Study Questions on an Antibody Fv Facing a SnoaL-like Domain

The surface covered here is part helix, part strand, part loop. Greasy side chains from the strands, mostly methionine, phenylalanine and isoleucine, form a floor. Along one edge runs a helix with an acidic residue and a histidine, and on another side lies a loop rich in glycine and proline. The target is a SnoaL-like domain-containing protein from Actinomycetes, and the binder is an antibody Fv whose heavy chain covers most of the floor while its light chain leans on the loop. Every structure and every outcome below comes from computation, with a prediction model judging each change in binding and no laboratory test behind it.

Target sequence: MSEEIDLPAVLSELLFGDESTEPLETTLDRLITPTFVQRINGAVYDRVAYIPHVREMRQLVVGGGELTVLEQFSAGSTIAGRYLFRMVPAQGPGMTFESHLFARVEAGRIDRLVEVARQTEDGDFLSAS
Starting design, heavy and light chains: VH: EVKLLESGGGLVQPGGSQKLSCAASGFSKPPILSSWVRQAPGKGLEWIGEIISFFGVLNYTPSLKDKFIISRDNAKNTLYLQMSKVRSEDTALYYCARADTDPMDYWGQGTTLTVSS VL: DIVMTQAAFSNPVTLGTSASISCRSSKSIDNDDDGNDLYWYLQKPGQSPQLLIYQASNRFSGVPDRFSSSGSGTDFTLRISRVEAEDVGVYYCAQWFRPVNTFGGGTKLEIK

A model of the two together, with the target as the first chain:
């Protein structure tokens, strides 16, 4: 029986959370481990560096956004998936990213994210079905 | 007070390499993306490329893709432009810019690269 | 790549009168989701560029209301009513119809 998390829900909370409601450090203490590391497109962010990194992510969706699960699988403590991020900044043009990621879960929190993402347009991807 | 400060220009021999820097200070929010734009003497603006925040996705003018590498160091709030195999046509004033709400709504004052003959 | 075309010089204008600067793209930049991804920048002598107009028709913060822009698809016009001496410079249109931005060649505003 894997220790399951709802990875899309966790990613959505990171993406759409509001620091006036909950400080980001408190949010991260619930969602990620103290030893958390992300690698995304070759860049590496440890737990400390991840705080400003999430703030960068949230700037991309000030005008709105949507997370879509294209495919997702689980095996043991690993969740792997392919996701579409639609990001709408406050007044800039919308951007769409297809992300391929592997998440390692430890006691209900994410301990590691490894991802490759590309910028894409709507319909320039293979849907799940 | 917000500030973008380019540095690392100067005289470079043809065929050489150079790395330009752009230090950001005073901004209260991270950018959506950061860009490099150049302007050869007496010429117009030429967009080189950008790095999109969070994802680190890089977009370049296609004809410049093999010459330039854009990167950043978030701990130092610094954007970089690495160039290689420079030629006389790379002589220009190099601007960094960032988009907070709109494309390239903040610009630095630029740093000049001169390629000798 | 999308080519943005501008005349190198505006028709000369007298201070206090109106000026128009045209910009044409080689293909339509009408983005159904974001409208027209056309931008106008002013580069005053010896200065860095500054944003004037975003998404074809919206004035950037702090830009006087004597600046306006119209157009769609491939043809765009920047209009400056009551031209002032501080408006001297080169006006660039730019498209941000991803993933590549391109600038027009710039139009120098001339005052008689």

Residue numbers simply count along each chain as shown. The starting design is the first parent sequence, and a mutated sequence replaces it only if it scores above it.

Light Asp34, in CDR-L1, rests against the target's Pro93, and light Tyr54, in the framework, hydrogen-bonds to the target's Gln91. What do light Asp34Asn and Tyr54Phe do together? The pair scores level with the parent sequence, which stays. Asn34 now hydrogen-bonds to the backbone of the target's Gly92, while Phe54 only grazes Gln91 and light Arg98 loses its bond to the backbone of Gly94. The polar gain and losses probably cancel.

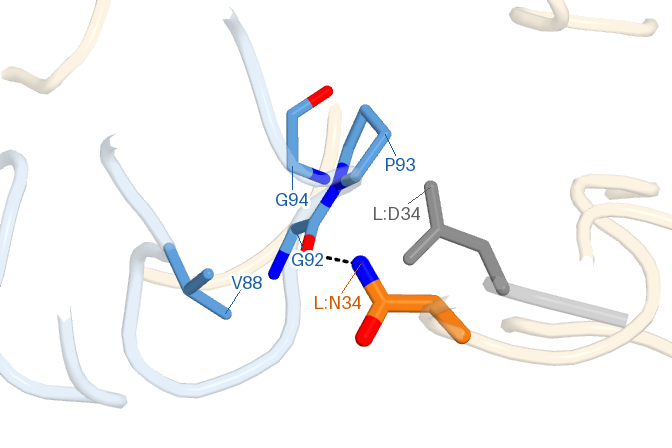
Light Asp34Asn near the target's Val88, Gly92, Pro93 and Gly94, with the old side chain gray, the new one orange and the target's residues blue. Throughout, dashed lines are the polar contacts of just the one model drawn; some don't hold up in repeat predictions, and the text doesn't count them.

Heavy Pro30, in CDR-H1, lies against the target's Arg55, Glu56 and Gln59. Heavy Phe54, in CDR-H2, covers Ile40, His53, Glu56 and Met57, and its backbone bonds to Glu56. How does the design respond to heavy Pro30Asp with Phe54His? It scores far below the parent sequence, and neither mutation is kept. The binder is modelled in a different position, with Asp30 against the target's Ala49 and His54 among Gln38, Ile40, Tyr45, His53 and Met57. An acidic side chain beside acidic Glu56 may be part of the problem, but the pair does not separate the two effects.

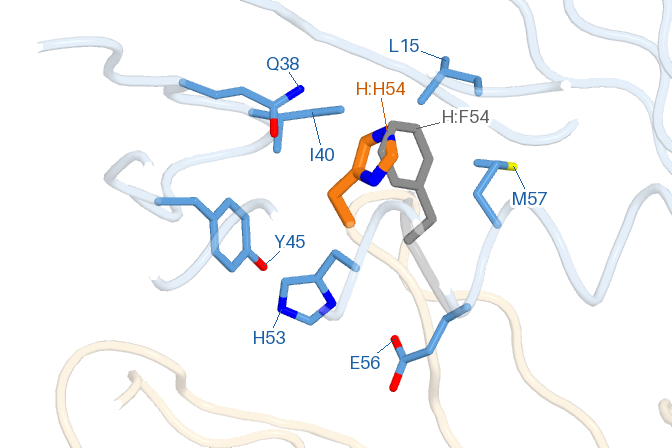
Heavy Phe54His, drawn with the target's Leu15, Gln38, Ile40, Tyr45, His53, Glu56 and Met57.

Suppose heavy Pro30 becomes phenylalanine instead, and heavy Val57, a CDR-H2 residue lying on the target's Phe97, becomes leucine. Does heavy Pro30Phe with Val57Leu improve the fit? Predicted affinity decreases greatly, and the parent sequence stands. The model cannot place this version reliably, so there are no trustworthy new contacts from which to draw a reason.

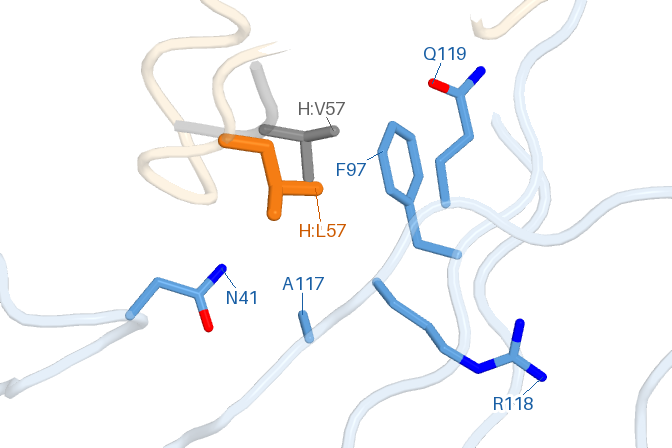
Heavy Val57Leu, drawn with the target's Asn41, Phe97, Ala117, Arg118 and Gln119.

Light Asp34Asn returns, now beside light Tyr39Ser. Tyr39 is also in CDR-L1 and only grazes the target's Pro93. What is the result? The design scores about the same, so the parent sequence is unchanged. Asn34 again bonds to the backbone of Gly92, light Arg98 again loses Gly94, and Ser39 touches nothing steadily. Tyr39 had little contact to lose, which fits the flat outcome.

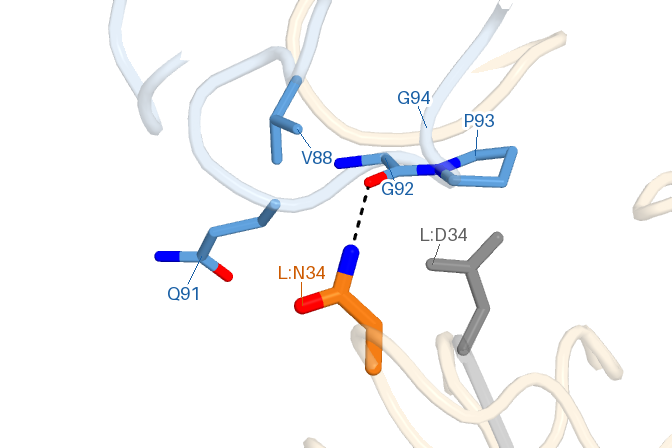
Light Asp34Asn, drawn with the target's Val88, Gln91, Gly92, Pro93 and Gly94.

Heavy Phe54 still covers Ile40, His53, Glu56 and Met57 on the target, and heavy Val57 still lies on Phe97. What follows from heavy Phe54Leu with Val57Thr? The pair scores below the parent sequence and is dropped. Leu54 moves onto the target's Met57, Val61, Met87 and Phe97. Thr57 touches Phe97, Arg118 and Gln119 and bonds through its side chain to the backbone of Ala117. These contacts look respectable, so they do not fully explain the loss; one possible cost is threonine's polar group against greasy Phe97.

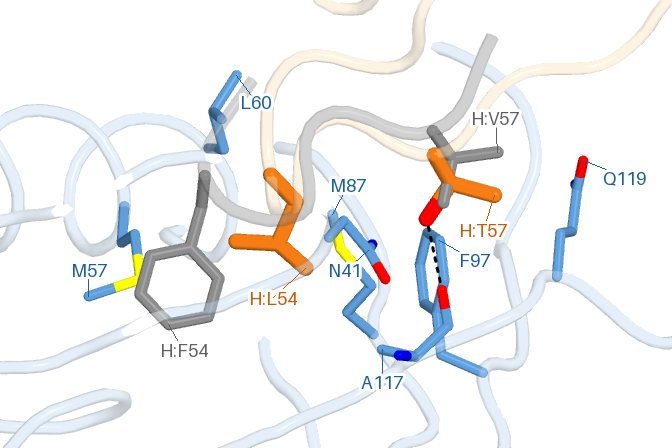
Heavy Phe54Leu and Val57Thr, drawn with the target's Asn41, Met57, Leu60, Met87, Phe97, Ala117 and Gln119.

Heavy Gly56, next to Val57 in CDR-H2, merely brushes the target's Asn41. Could heavy Gly56Lys with Val57Gly make better use of this stretch, given the acidic Glu56 on the target? The design scores far below the parent sequence, which remains. Lys56 does form a salt bridge with the target's Glu56 and touches Tyr45, yet the binder shifts and Gly57 barely reaches Asn41 and Phe97. Losing valine's greasy bulk probably costs more than the new charge pair returns, though the two mutations are not tested apart.

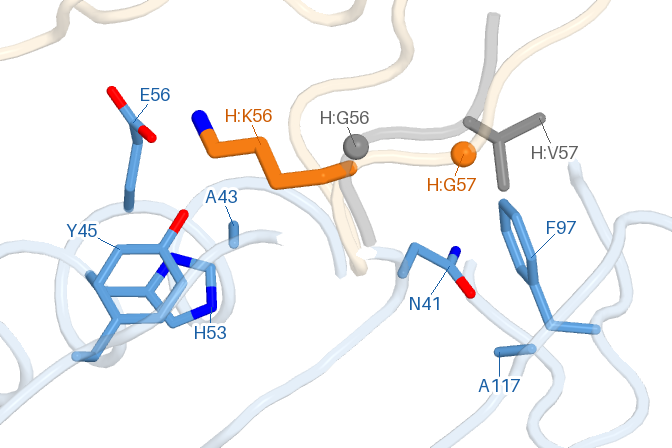
Heavy Gly56Lys and Val57Gly, drawn with the target's Asn41, Ala43, Tyr45, His53, Glu56, Phe97 and Ala117.

Heavy Phe55, in CDR-H2, sits among the target's Leu60, Phe85, Met87, Phe97 and Ala117, with a backbone hydrogen bond to Asn41. Heavy Asp102, in CDR-H3, just grazes Gln91. What do heavy Phe55Asn and Asp102Leu bring? The pair scores above the parent sequence, and both mutations are carried forward. Asn55 touches only Ile40 and Phe97 but keeps the backbone bond to Asn41, while Leu102 grazes Gln91 and Gly92. Nearby, heavy Ser53 gains a hydrogen bond to the target's Glu56, and the backbone of heavy Phe54 bonds to Tyr45. Fewer greasy contacts would not suggest a gain, so the cause stays open, as does the share of each mutation.

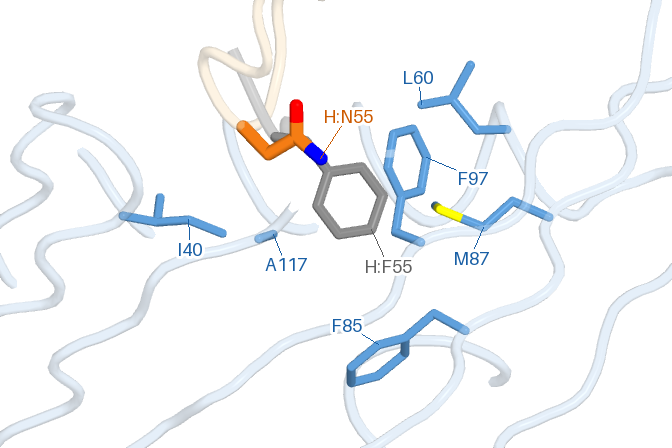
Heavy Phe55Asn, drawn with the target's Ile40, Leu60, Phe85, Met87, Phe97 and Ala117.

In the new parent sequence, heavy Pro31 of CDR-H1 brushes the target's Glu56, and heavy Thr101 of CDR-H3 rests on Gln91. Where do heavy Pro31Thr and Thr101His lead? Predicted affinity decreases, and the parent sequence is kept. Thr31 skims Glu56 and Leu60, and His101 has only marginal contact with Gln91 and Gly92. Heavy Ser53 also loses its bond to Glu56. The larger histidine may simply fit this spot less well than threonine.

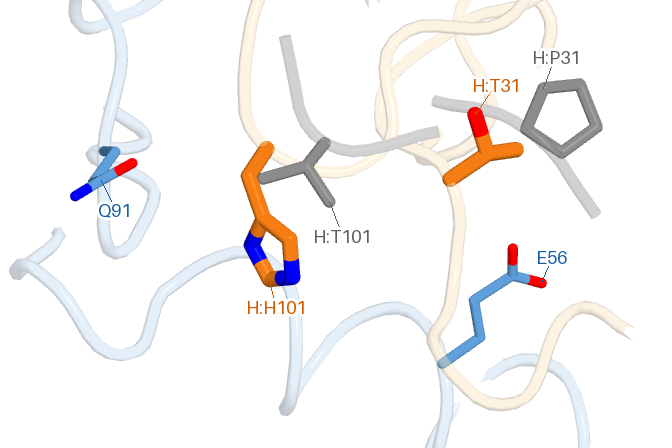
Heavy Thr101His and Pro31Thr, drawn with the target's Glu56 and Gln91.

Heavy Phe54 now lies against His53, Glu56, Met57, Leu60, Met87 and Phe97 of the target, and its backbone bonds to Tyr45. Heavy Leu58, also in CDR-H2, has no steady contact. Is the aromatic ring needed, or will heavy Phe54Ile with Leu58Ile serve? The score is level with the parent sequence, which does not change. Ile54 keeps Glu56, Met57, Leu60 and Met87 but gives up His53, Phe97 and the Tyr45 bond, and Ile58 still touches nothing. A greasy side chain without a ring seems sufficient here.

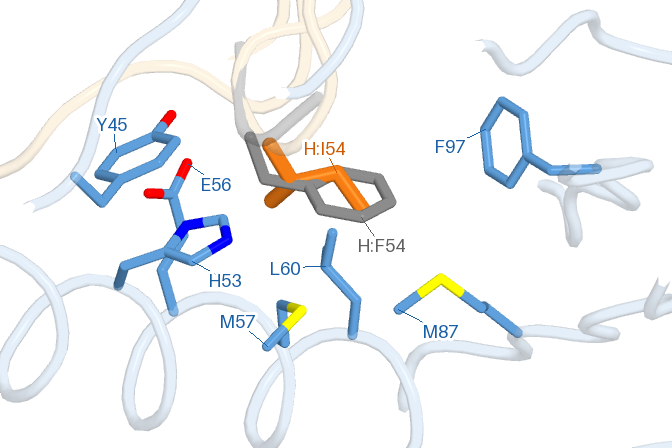
Heavy Phe54Ile, drawn with the target's Tyr45, His53, Glu56, Met57, Leu60, Met87 and Phe97.

Heavy Ile32, in CDR-H1, touches the target's Leu60, and heavy Thr101 rests on Gln91. What is the effect of heavy Ile32Tyr with Thr101Asp? The design scores below the parent sequence, and neither mutation stays. Tyr32 reaches both Leu60 and Pro89, but Asp101 only skims Gln91 and Gly92. Asp101 brings a negative charge that finds no positive partner, a plausible but unisolated cause.

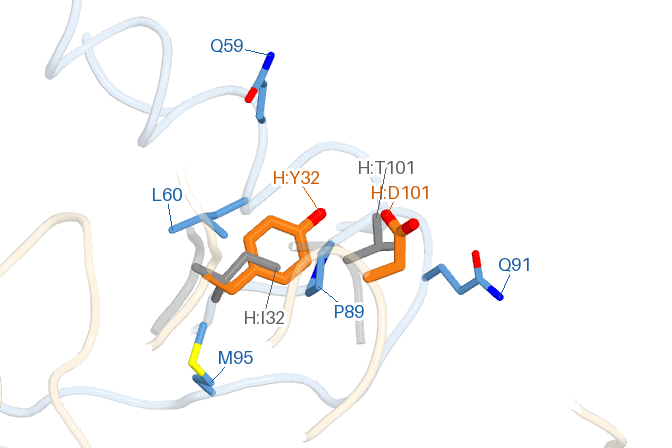
Heavy Ile32Tyr and Thr101Asp, drawn with the target's Gln59, Leu60, Pro89, Gln91 and Met95.

Heavy Phe54Ile comes back, this time with light Asp32Arg. Phe54 has the same broad contacts as before, and light Asp32, in CDR-L1, has none. Does the new partner matter? The outcome is again a tie, and the parent sequence holds. Ile54 repeats its contacts with Glu56, Met57, Leu60 and Met87, and Arg32 finds nothing steady to touch, so a neutral result is unsurprising.

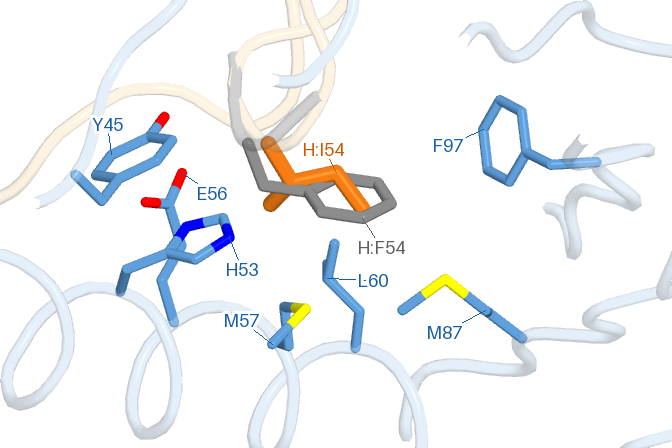
Heavy Phe54Ile, drawn with the target's Tyr45, His53, Glu56, Met57, Leu60, Met87 and Phe97.

Heavy Leu102 and light Tyr54 both graze the target's Gln91, and Leu102 also brushes Gly92. What if they become polar, as heavy Leu102Thr and light Tyr54Gln? The pair scores below the parent sequence and is set aside. Thr102 skims only Gly92, and Gln54 loses the target altogether. Light Asp34 also gives up its bond to the backbone of Gly94. Losing the ring at light position 54 may hurt, since phenylalanine there came without a penalty, but Leu102Thr could be responsible too.

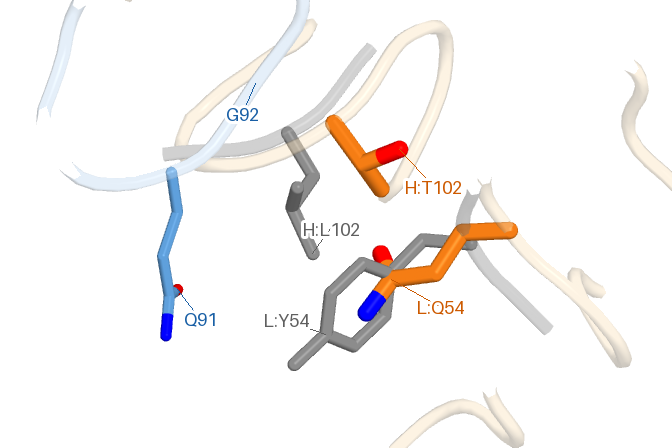
Heavy Leu102Thr and light Tyr54Gln, drawn with the target's Gln91 and Gly92.

Light Pro99, in CDR-L3, sits against the target's Glu121. How does heavy Phe54Ile fare when joined by light Pro99Ile? Predicted affinity increases, and both mutations enter the parent sequence. Ile54 makes its familiar contacts, while Ile99 spreads over Gln119, Thr120 and Glu121 and adds a backbone hydrogen bond to Glu121. Since Phe54Ile was neutral with two other partners, the gain more likely comes from Pro99Ile, although that mutation is never tried alone.

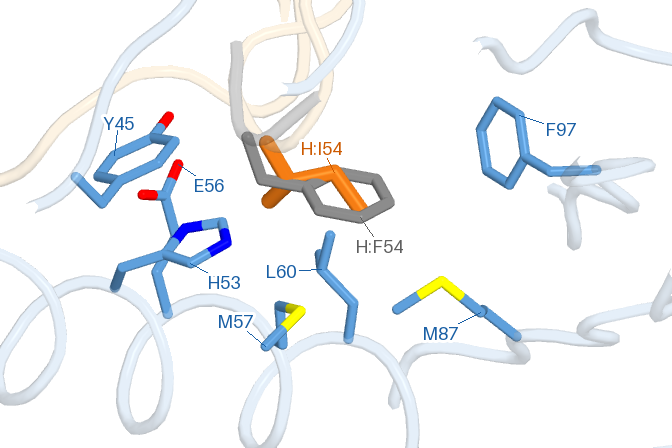
Heavy Phe54Ile, drawn with the target's Tyr45, His53, Glu56, Met57, Leu60, Met87 and Phe97.

Heavy Pro31 and Gly56 each have only slight contact, with the target's Glu56 and Asn41 respectively. Do heavy Pro31Thr and Gly56Asn gain anything? They score about level with the parent sequence, which is retained. Asn56 rests properly on Asn41, but Thr31 loses touch, heavy Ile32 leaves Met95 and heavy Ser53 loses its bond to Glu56. Small gains and losses appear to balance.

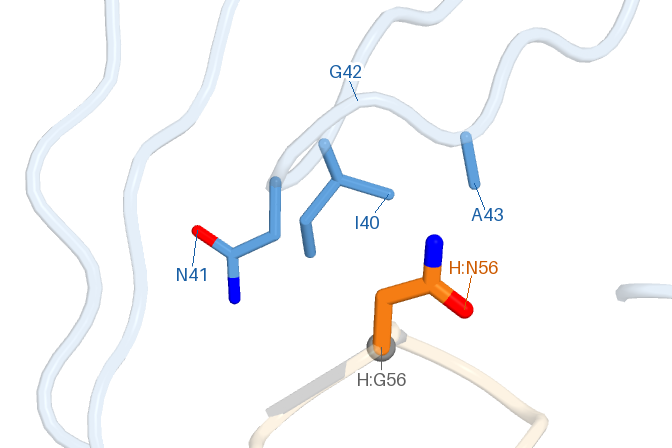
Heavy Gly56Asn, drawn with the target's Ile40, Asn41, Gly42 and Ala43.

Light Asp32 and Gly35, both in CDR-L1, have no steady contact. Can positive charge find a use here, through light Asp32Arg and Gly35Lys? The score does not move appreciably, and the parent sequence stays. Arg32 forms a salt bridge with the target's Asp122 but also sits close to Arg86, which carries the same charge; Lys35 touches nothing. Attraction and repulsion may offset each other.

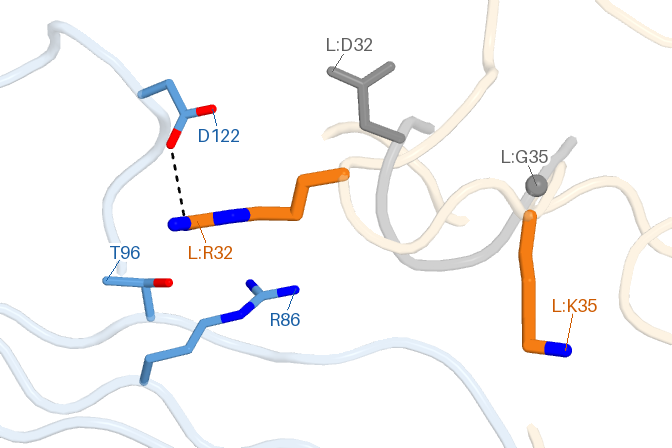
Light Asp32Arg and Gly35Lys, drawn with the target's Arg86, Thr96 and Asp122.

Heavy Val57 now lies against Phe97, Ala117, Arg118 and Gln119 of the target, and heavy Leu102 brushes Gly92. What comes of heavy Val57Thr with Leu102Phe? The design scores far below the parent sequence, and both mutations are rejected. Thr57 keeps Phe97, Arg118 and Gln119 but loses Ala117; Phe102 gains Gly92, while light Tyr54 loses its bond to Gln91. Threonine's polarity in a partly greasy spot is again a reasonable suspect, but Phe102 may share the blame.

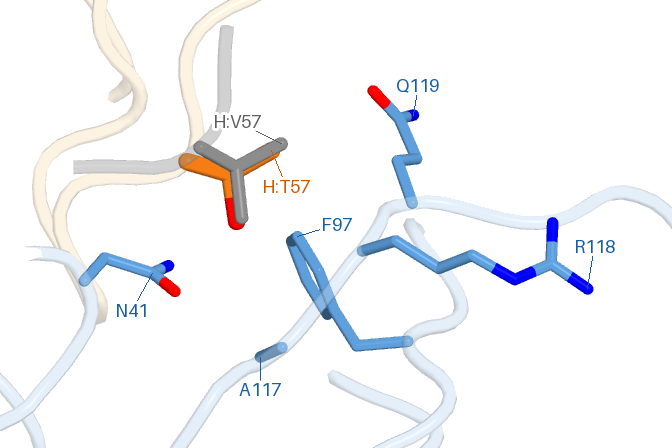
Heavy Val57Thr, drawn with the target's Asn41, Phe97, Ala117, Arg118 and Gln119.

The best design is therefore the parent sequence carrying heavy Phe54Ile, Phe55Asn and Asp102Leu with light Pro99Ile. It scores far above the starting design, and its interface is predicted with confidence.

Final design, heavy and light chains: VH: EVKLLESGGGLVQPGGSQKLSCAASGFSKPPILSSWVRQAPGKGLEWIGEIISINGVLNYTPSLKDKFIISRDNAKNTLYLQMSKVRSEDTALYYCARADTLPMDYWGQGTTLTVSS VL: DIVMTQAAFSNPVTLGTSASISCRSSKSIDNDDDGNDLYWYLQKPGQSPQLLIYQASNRFSGVPDRFSSSGSGTDFTLRISRVEAEDVGVYYCAQWFRIVNTFGGGTKLEIK

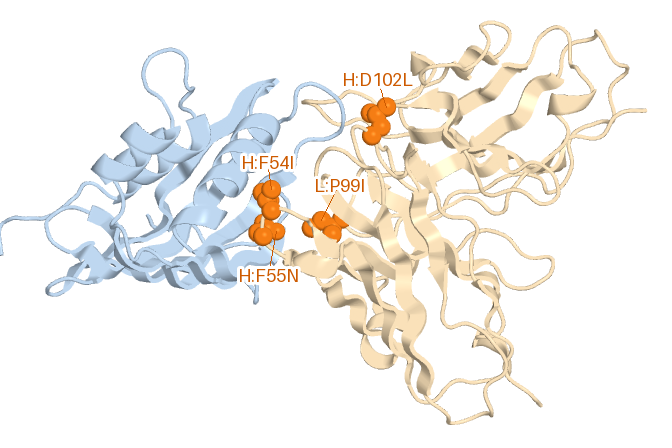
The whole final complex, with the target pale blue, the binder pale orange and the side chains that differ from the start shown as orange spheres.

What does this target want from a binder? The predictions favor a CDR-H2 that carries the center. Heavy position 57 calls for valine: leucine, glycine and threonine all come with losses, though always alongside another mutation. Position 54 needs a greasy side chain, and isoleucine serves as well as phenylalanine; histidine appears only in a heavily losing pair. Asparagine at 55 is favored, but only as tested with leucine at 102. In CDR-H1, proline at 30 is worth keeping, since aspartate and phenylalanine both appear in large losses. In CDR-H3, threonine at 101 looks better than histidine or aspartate, again with paired mutations leaving some doubt.

On the light chain, isoleucine at 99 is the likeliest source of the second gain, and an aromatic residue at 54 seems prudent. Positions 32 and 34 tolerate change without rewarding it. Above all, the predictions warn against trading greasy contact at heavy 57 for polarity or a new salt bridge nearby.